The surface this nanobody covers on a bacterial acylphosphatase is formed by a helix and a neighboring β-strand. The strand offers backbone hydrogen bonds, while hydrophobic side chains from both elements form a patch bordered by charges. Every structure and binding effect described here comes from computation rather than measurement.

Target sequence: MEIVRKHIRFTGMVQGVGFRYKSSYVARSLGITGWVRNNADDSVEMEAQGTEEQIYRLLKMLNKDSYIRIDKIETDKLPVENAERSFRIIGY

Starting nanobody, numbered sequentially rather than by an antibody scheme: QVQLVESGGGLVQAGGSLRLSCAASGFTFSKSVMGWYRQAPGKQRELVAAISTTGMELYGDSVKGRFTISRGNAKNTVYLQMNSLSVEDTAVYYCARLDGPDPFDMRPGEVDYWGQGTQVTVSS

Predicted structure:
């Protein structure tokens, strides 16, 4: 299985609804490494590293939450970070 | 008989805009996840954008911010507005109906039906 890294930006009702906590919980359970943070423009951004299937499951589980409403997801591919071992909530 | 018919392609100068349309028939359009994919010469077919039954938009790598997917359920049509086009956007663009309830599995093998494609050519 091939490891990929993606930058992902989420727009919608994504701040103040437990999004970062759910991202971190689900990512760790799936073996995804990276980070998530709130942006000043009310969006959430993340870098997620894992298989395409793991990242797909993360997005699907976030979208199933009753308090989160995702209106838009924008992705970009990034170089893999071979030394990364955790998924963290980070701040500005 | 599922049919997806793309239109709106053509030749455009770099920096220009195009609007693609995909007319759908033979299925309940409002209950289907729809998408746009593209294939450049010598490249694999890749996701451009997808839109869920509730209107959630997903944009693939390399097109962020320049393109907008939308759907008109009353007209059974999915649209792709493409702005700030560059030569790297030259490809055949395919309308697609995705199998499943959400747009998150972007692999071409998960596409249920493909349109015939419309050529977009961006000149410098």
């Amino acid at each position: 299985m091939e490891i990929v890294r993606k930058h992902i930006r989420f727009t919608g009702m994504v701040q103040g609804v437990g999004f970062r906590y759910k991202s971190s919980y689900v990512a760790r359970s799936l073996g995804i490494t990276g980070w998530v943070r709130n942006n000043a423009d009310d969006s959430v951004e993340m870098e997620a590293q894992g298989t395409e299937e793991q990242i797909y499951r993360l997005l699907k589980m976030l979208n199933k939450d009753s308090y989160i409403r995702i209106d838009k997801i924008e992705t970009d591919k990034l170089p893999v970070e071979n030394a990364e071992r955790s998924f963290r909530i980070i701040g500005y | 008989q599922v049919q997806l018919v793309e239109s709106g392609g053509g030749l455009v100068q770099a920096g220009g805009s195009l609007r693609l349309s995909c007319a759908a028939s033979g299925f309940t359009f409002s209950k289907s996840v729809m998408g746009w994919y593209r294939q450049a010469p010598g490249k694999q077919r890749e996701l451009v954008a997808a839109i869920s039954t509730t209107g959630m938009e997903l944009y693939g790598d390399s097109v962020k911010g320049r393109f907008t997917i939308s759907r008109g359920n009353a007209k059974n049509t999915v649209y792709l507005q493409m702005n700030s086009l560059s030569v790297e956007d030259t490809a055949v663009y395919y309308c697609a109906r995705l199998d499943g309830p959400d747009p998150f599995d972007m692999r071409p093998g998960e596409v249920d039906y493909w349109g015939q494609g419309t050529q977009v050519t961006v000149s410098s």

In the starting design, our first lead, CDR2 residues Glu57 and Tyr59 pair backbone to backbone with the target strand at Asp71, Ile73 and Thr75. Framework residues Asp61 and Lys64 form salt bridges with target Lys6 and Asp76, respectively, and CDR3 meets the helix.

The first mutant combines M56G, E57Q and L58I in CDR2 and is predicted to diminish binding sharply. In the current lead, Met56 rests against target Asn63, Ile70 and Asp71, and Leu58 against target Ile73. Glycine removes a side chain and may loosen the adjoining strand pairing, but the mutant has no reliable pose to confirm this.

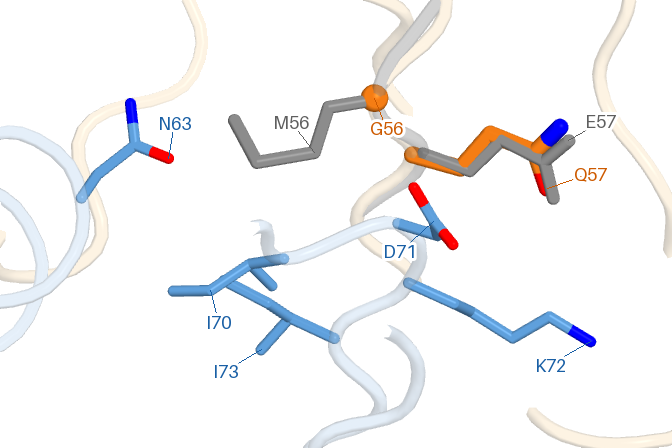
M56G and E57Q overlaid on the lead's pose, with old side chains gray, new ones orange, and target residues including Asn63 and Asp71 blue. In every panel, a dashed line is a polar contact in that particular model; only those that persist from model to model count as bonds in the text.

D99N, F104G and E110R, all in CDR3, rank far worse. Of the replaced residues, only Phe104 steadily touches the target, nestling among its Tyr56, Leu59, Lys60, Asn63 and Ile73. Losing that ring is the likeliest reason the model cannot place this mutant.

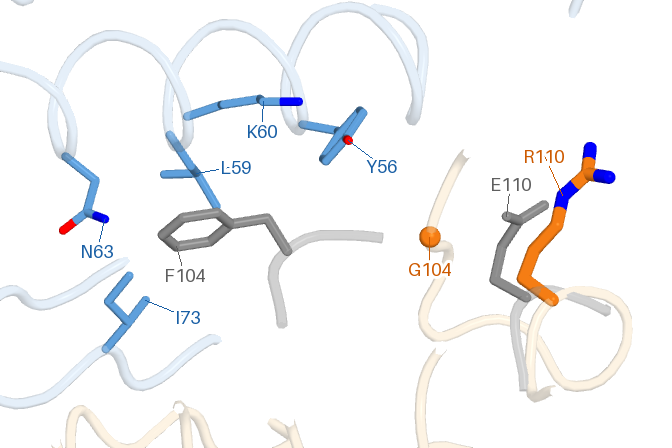
F104G and E110R overlaid on the lead's pose, with target Tyr56, Leu59 and Ile73.

With V33I in CDR1 and F104V, the nanobody is expected to be a much weaker binder, and its placement is uncertain. Val33 has no lasting target contact to lose. Valine keeps position 104 hydrophobic but is probably too short to fill the ring's space.

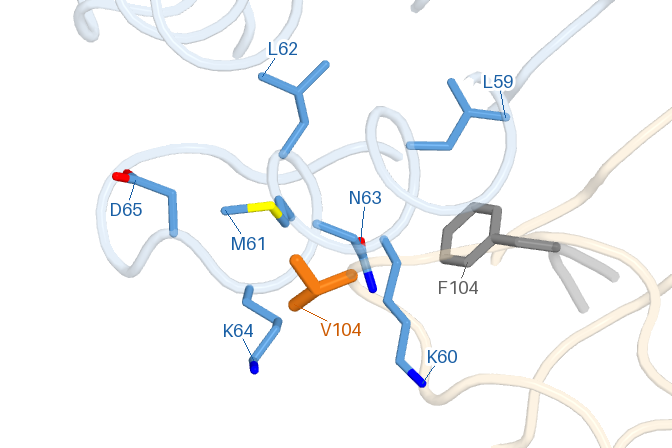
F104V superimposed near target Leu59, Lys60 and Asn63.

E57F, F104I and R107G make binding far less likely, by the model, which finds no convincing pose. Glu57 bonds through its backbone, and CDR3's Arg107 only grazes target Glu53. Suspicion therefore falls on branched isoleucine replacing a flat ring, though its effect is not isolated.

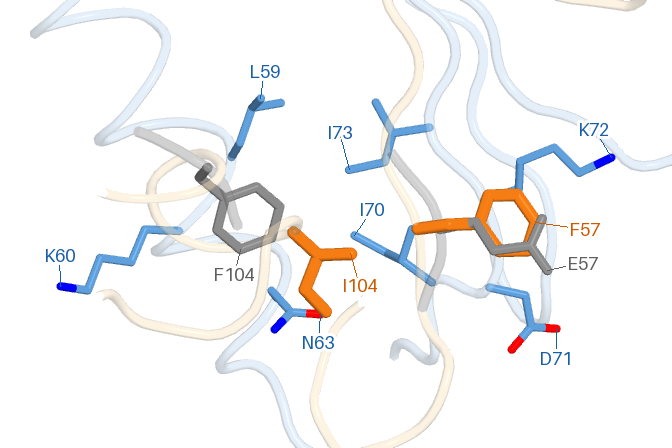
F104I and E57F superimposed beside target Leu59, Asn63 and Ile73.

Combining M56H, Y59F and F104K ranks far worse and leaves the new contacts unclear. Tyr59, which lies against target Lys72 and Glu74, loses its hydroxyl, and flexible Met56 becomes a polar ring. Lys104 would also bring a charge toward target Leu59 and Ile73, where shedding water could be costly.

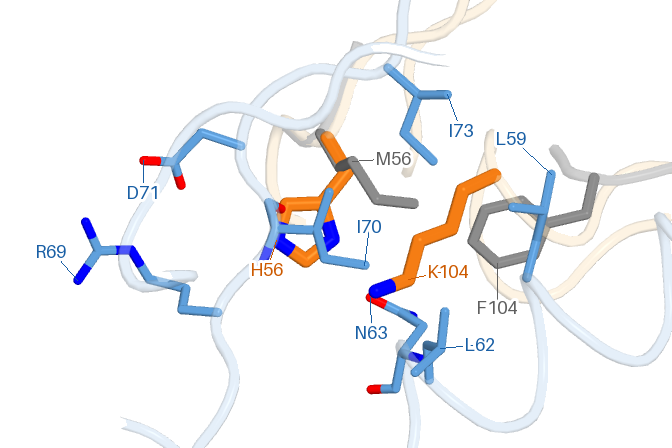
F104K and M56H overlaid near target Leu59, Asn63 and Ile70.

The mutant carrying E57D, L58R and D102L is expected to bind much more weakly, with no dependable pose. CDR3's Asp102 only brushes target Tyr56 and Lys60, so the trouble may lie in CDR2. Aspartate is a poor strand former, and arginine replaces a hydrophobic partner of target Ile73.

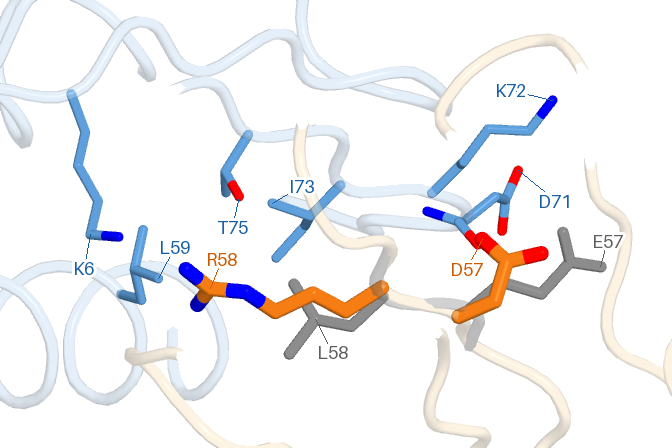
E57D and L58R superimposed along target Asp71, Ile73 and Thr75.

E57V, Y59V and D105I are predicted to diminish binding greatly, and the resulting contacts cannot be trusted. Valine generally suits strands, but it may not replace Tyr59's reach across target Lys72 and Glu74. CDR3's Asp105, which leans on target Tyr56, changes too, so the cause stays open.

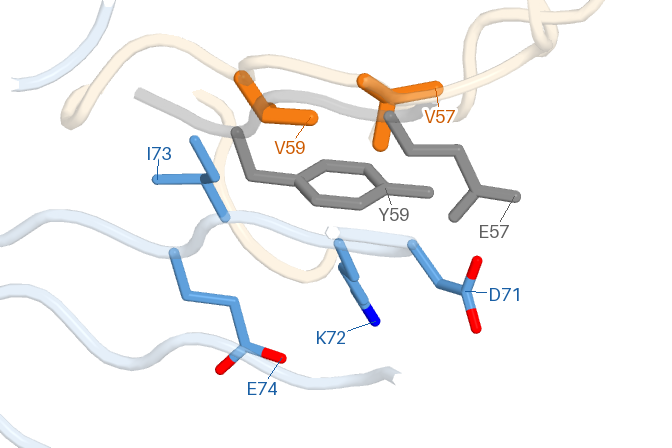
Y59V and E57V with target Asp71 through Glu74.

M56R, D102F and D105S give a mutant that is far less likely to bind, by the model. Arginine might seem a match for target Asp71, yet no credible complex emerges. Losing methionine's packing, or altering both aspartates near target Tyr56, could be responsible.

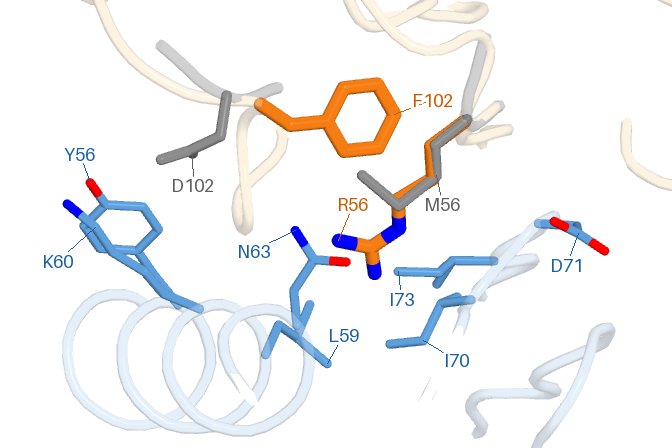
M56R and D102F overlaid with target Tyr56, Lys60 and Asp71.

Pairing M56R with P103I and F104V ranks far worse, without a settled pose. CDR3's Pro103 makes no steady target contact, whereas Met56 and Phe104 both press on target Asn63 and its surroundings. Disturbing them together plausibly undermines both loops.

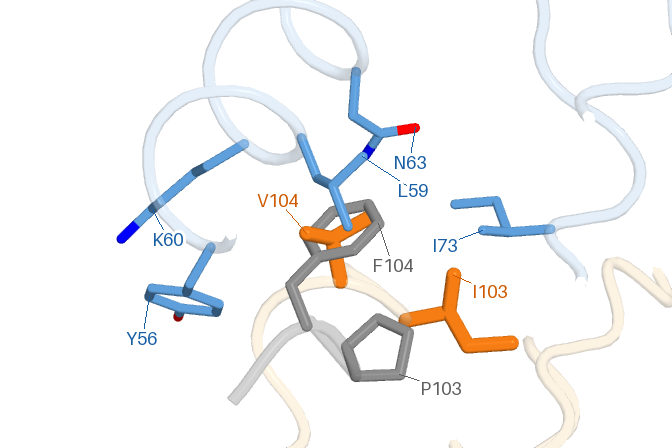
F104V and P103I with target Tyr56, Leu59 and Asn63.

L58N, Y59L and D105G yield an expected weaker binder. Leu59 keeps the backbone pairing but loses tyrosine's contact with target Lys72. Asn58 only skims target Ile73, Gly105 lets go of target Tyr56, and framework Asp61 loses its salt bridge to target Lys6. Strand pairing apparently needs support from the surrounding side chains.

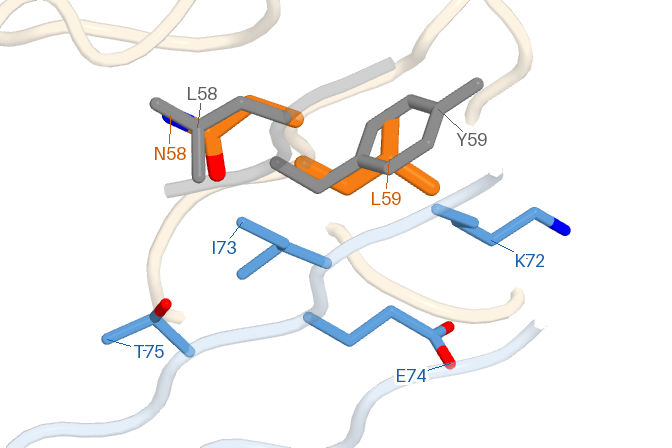
Y59L and L58N beside target Lys72 through Thr75.

R107Y and P108L in CDR3 are predicted to boost binding greatly. Where arginine hardly reached the target and proline made no steady contact, Tyr107 and Leu108 both lie against target Tyr56. Covering that ring with aromatic and aliphatic surface probably explains the gain, though neither mutation is tested alone. Binder Asp105 trades the same ring for a salt bridge with target Lys60, while Tyr59 loses its backbone pairing with target Thr75. This mutant becomes the current lead.

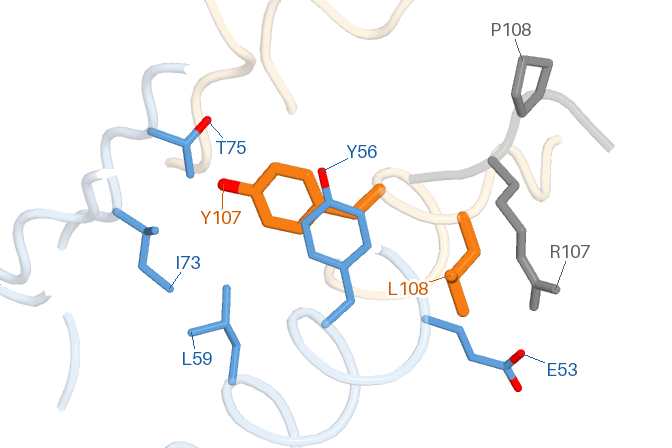
R107Y and P108L near target Glu53 and Tyr56, with the old binder laid onto the new pose.

Adding S32N in CDR1, M56L and D105L ranks far worse than the current lead. Ser32 has no regular target contact, but the other mutations alter the packing at target Ile70 and remove the charge paired with target Lys60. Without a reliable pose, the contacts cannot tell us what matters.

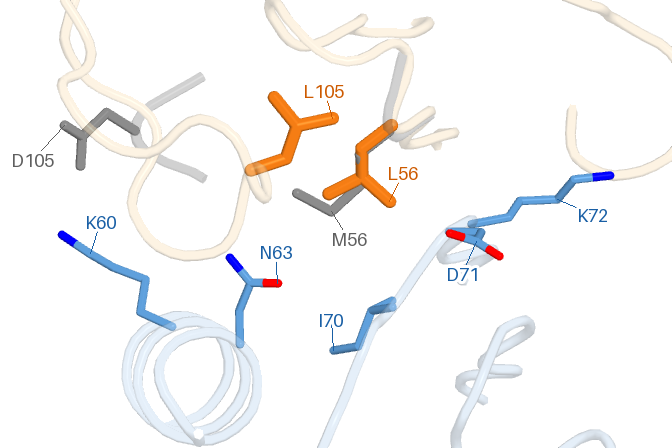
M56L and D105L superimposed near target Lys60 and Ile70.

M56Y with Y107V is expected to make a much weaker binder, which the model cannot confidently position. A rigid ring may crowd methionine's spot beside target Asn63 and Ile70, while valine offers less surface to the target's Tyr56.

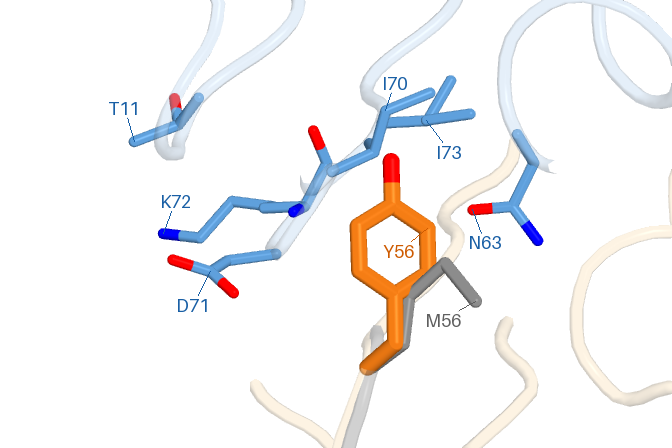
M56Y overlaid beside target Asn63, Ile70 and Asp71.

M56L, D105L and E110L together rank better, and all are carried into the current lead. Leu56 touches target Ile70, Asp71 and Lys72. Leu105 exchanges the salt bridge for packing against target Tyr56, which also gains a hydrogen bond from binder Asp102 but loses touch with Tyr107. M56L and D105L fared badly alongside S32N, so context evidently matters. Leu110 has no steady target contact, leaving that difference unexplained.

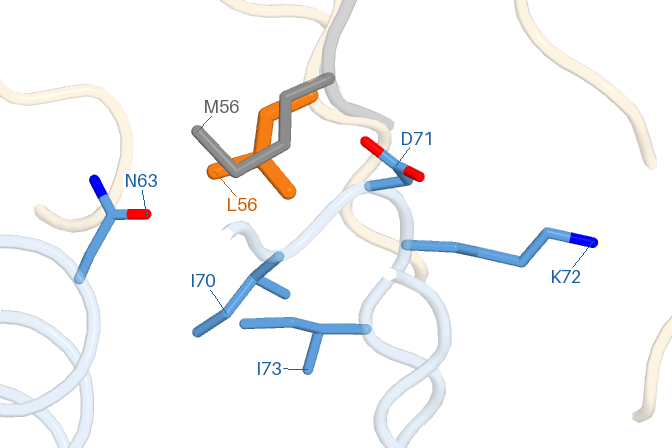
M56L with target Ile70, Asp71 and Lys72.

D102I, F104Y and L108F are predicted to diminish binding steeply, and no clear pose remains. Isoleucine cannot reproduce Asp102's hydrogen bond to target Tyr56 or its salt bridge to target Lys60. Tyr104 adds a hydroxyl in a largely hydrophobic spot, and Phe108 may be too bulky where leucine meets target Glu52, Glu53 and Tyr56. Any of these could contribute.

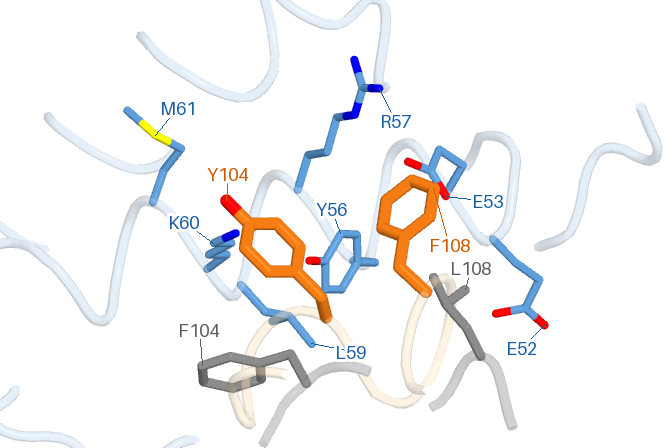
L108F and F104Y superimposed near target Glu52, Tyr56 and Leu59.

With S32N in CDR1 plus G100S and P103I in CDR3, the nanobody is more likely to bind, by the model, and these mutations are kept. None steadily touches the target before or after. However, binder Tyr107 leaves target Thr75 to rest against target Glu52 and Ile55, hydrogen bonding to the glutamate. That suggests an indirect effect on loop shape.

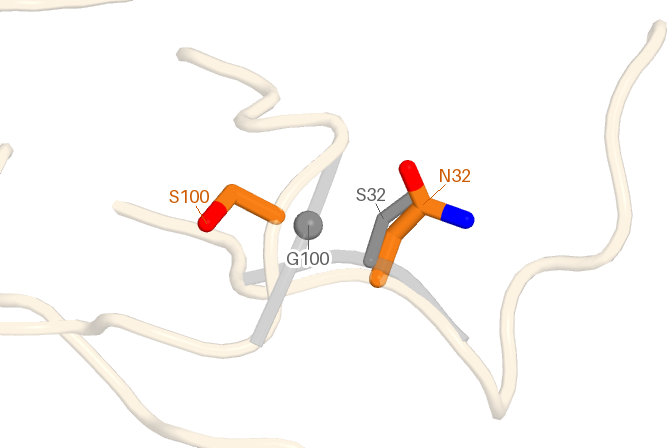
S32N and G100S, with no target residue close enough to draw.

This mutant is the best overall and ranks far better than the start. It carries S32N, M56L, G100S, P103I, D105L, R107Y, P108L and E110L, and its interface is predicted with confidence.

Final sequence: QVQLVESGGGLVQAGGSLRLSCAASGFTFSKNVMGWYRQAPGKQRELVAAISTTGLELYGDSVKGRFTISRGNAKNTVYLQMNSLSVEDTAVYYCARLDSPDIFLMYLGLVDYWGQGTQVTVSS

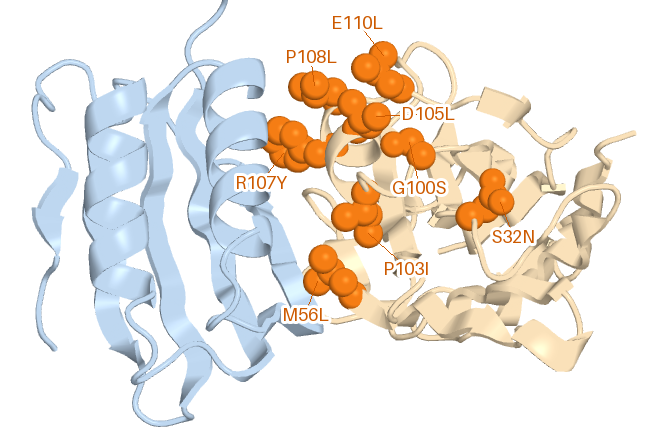
The final complex, with the target pale blue, the binder pale orange and the mutated side chains as orange spheres.

Against this target, the predictions favor a binder that pairs with the strand and covers the helix. Along the strand, binder positions 57 and 59 supply backbone hydrogen bonds, supported by Leu58, Tyr59's ring and methionine or, in a suitable context, leucine at 56. Framework Asp61 and Lys64 provide complementary charges. On the helix, the favored binder keeps Phe104, surrounds target Tyr56 with Leu105, Tyr107 and Leu108, and uses Asp102 for polar bonds to target Tyr56 and Lys60.

The predictions argue against replacing Phe104, trimming CDR2's packing side chains or putting polar residues at binder position 58. Every mutant altering position 57, 58, 59, 102 or 104 ranks worse, although those mutations always come with others, so their individual costs remain inferred.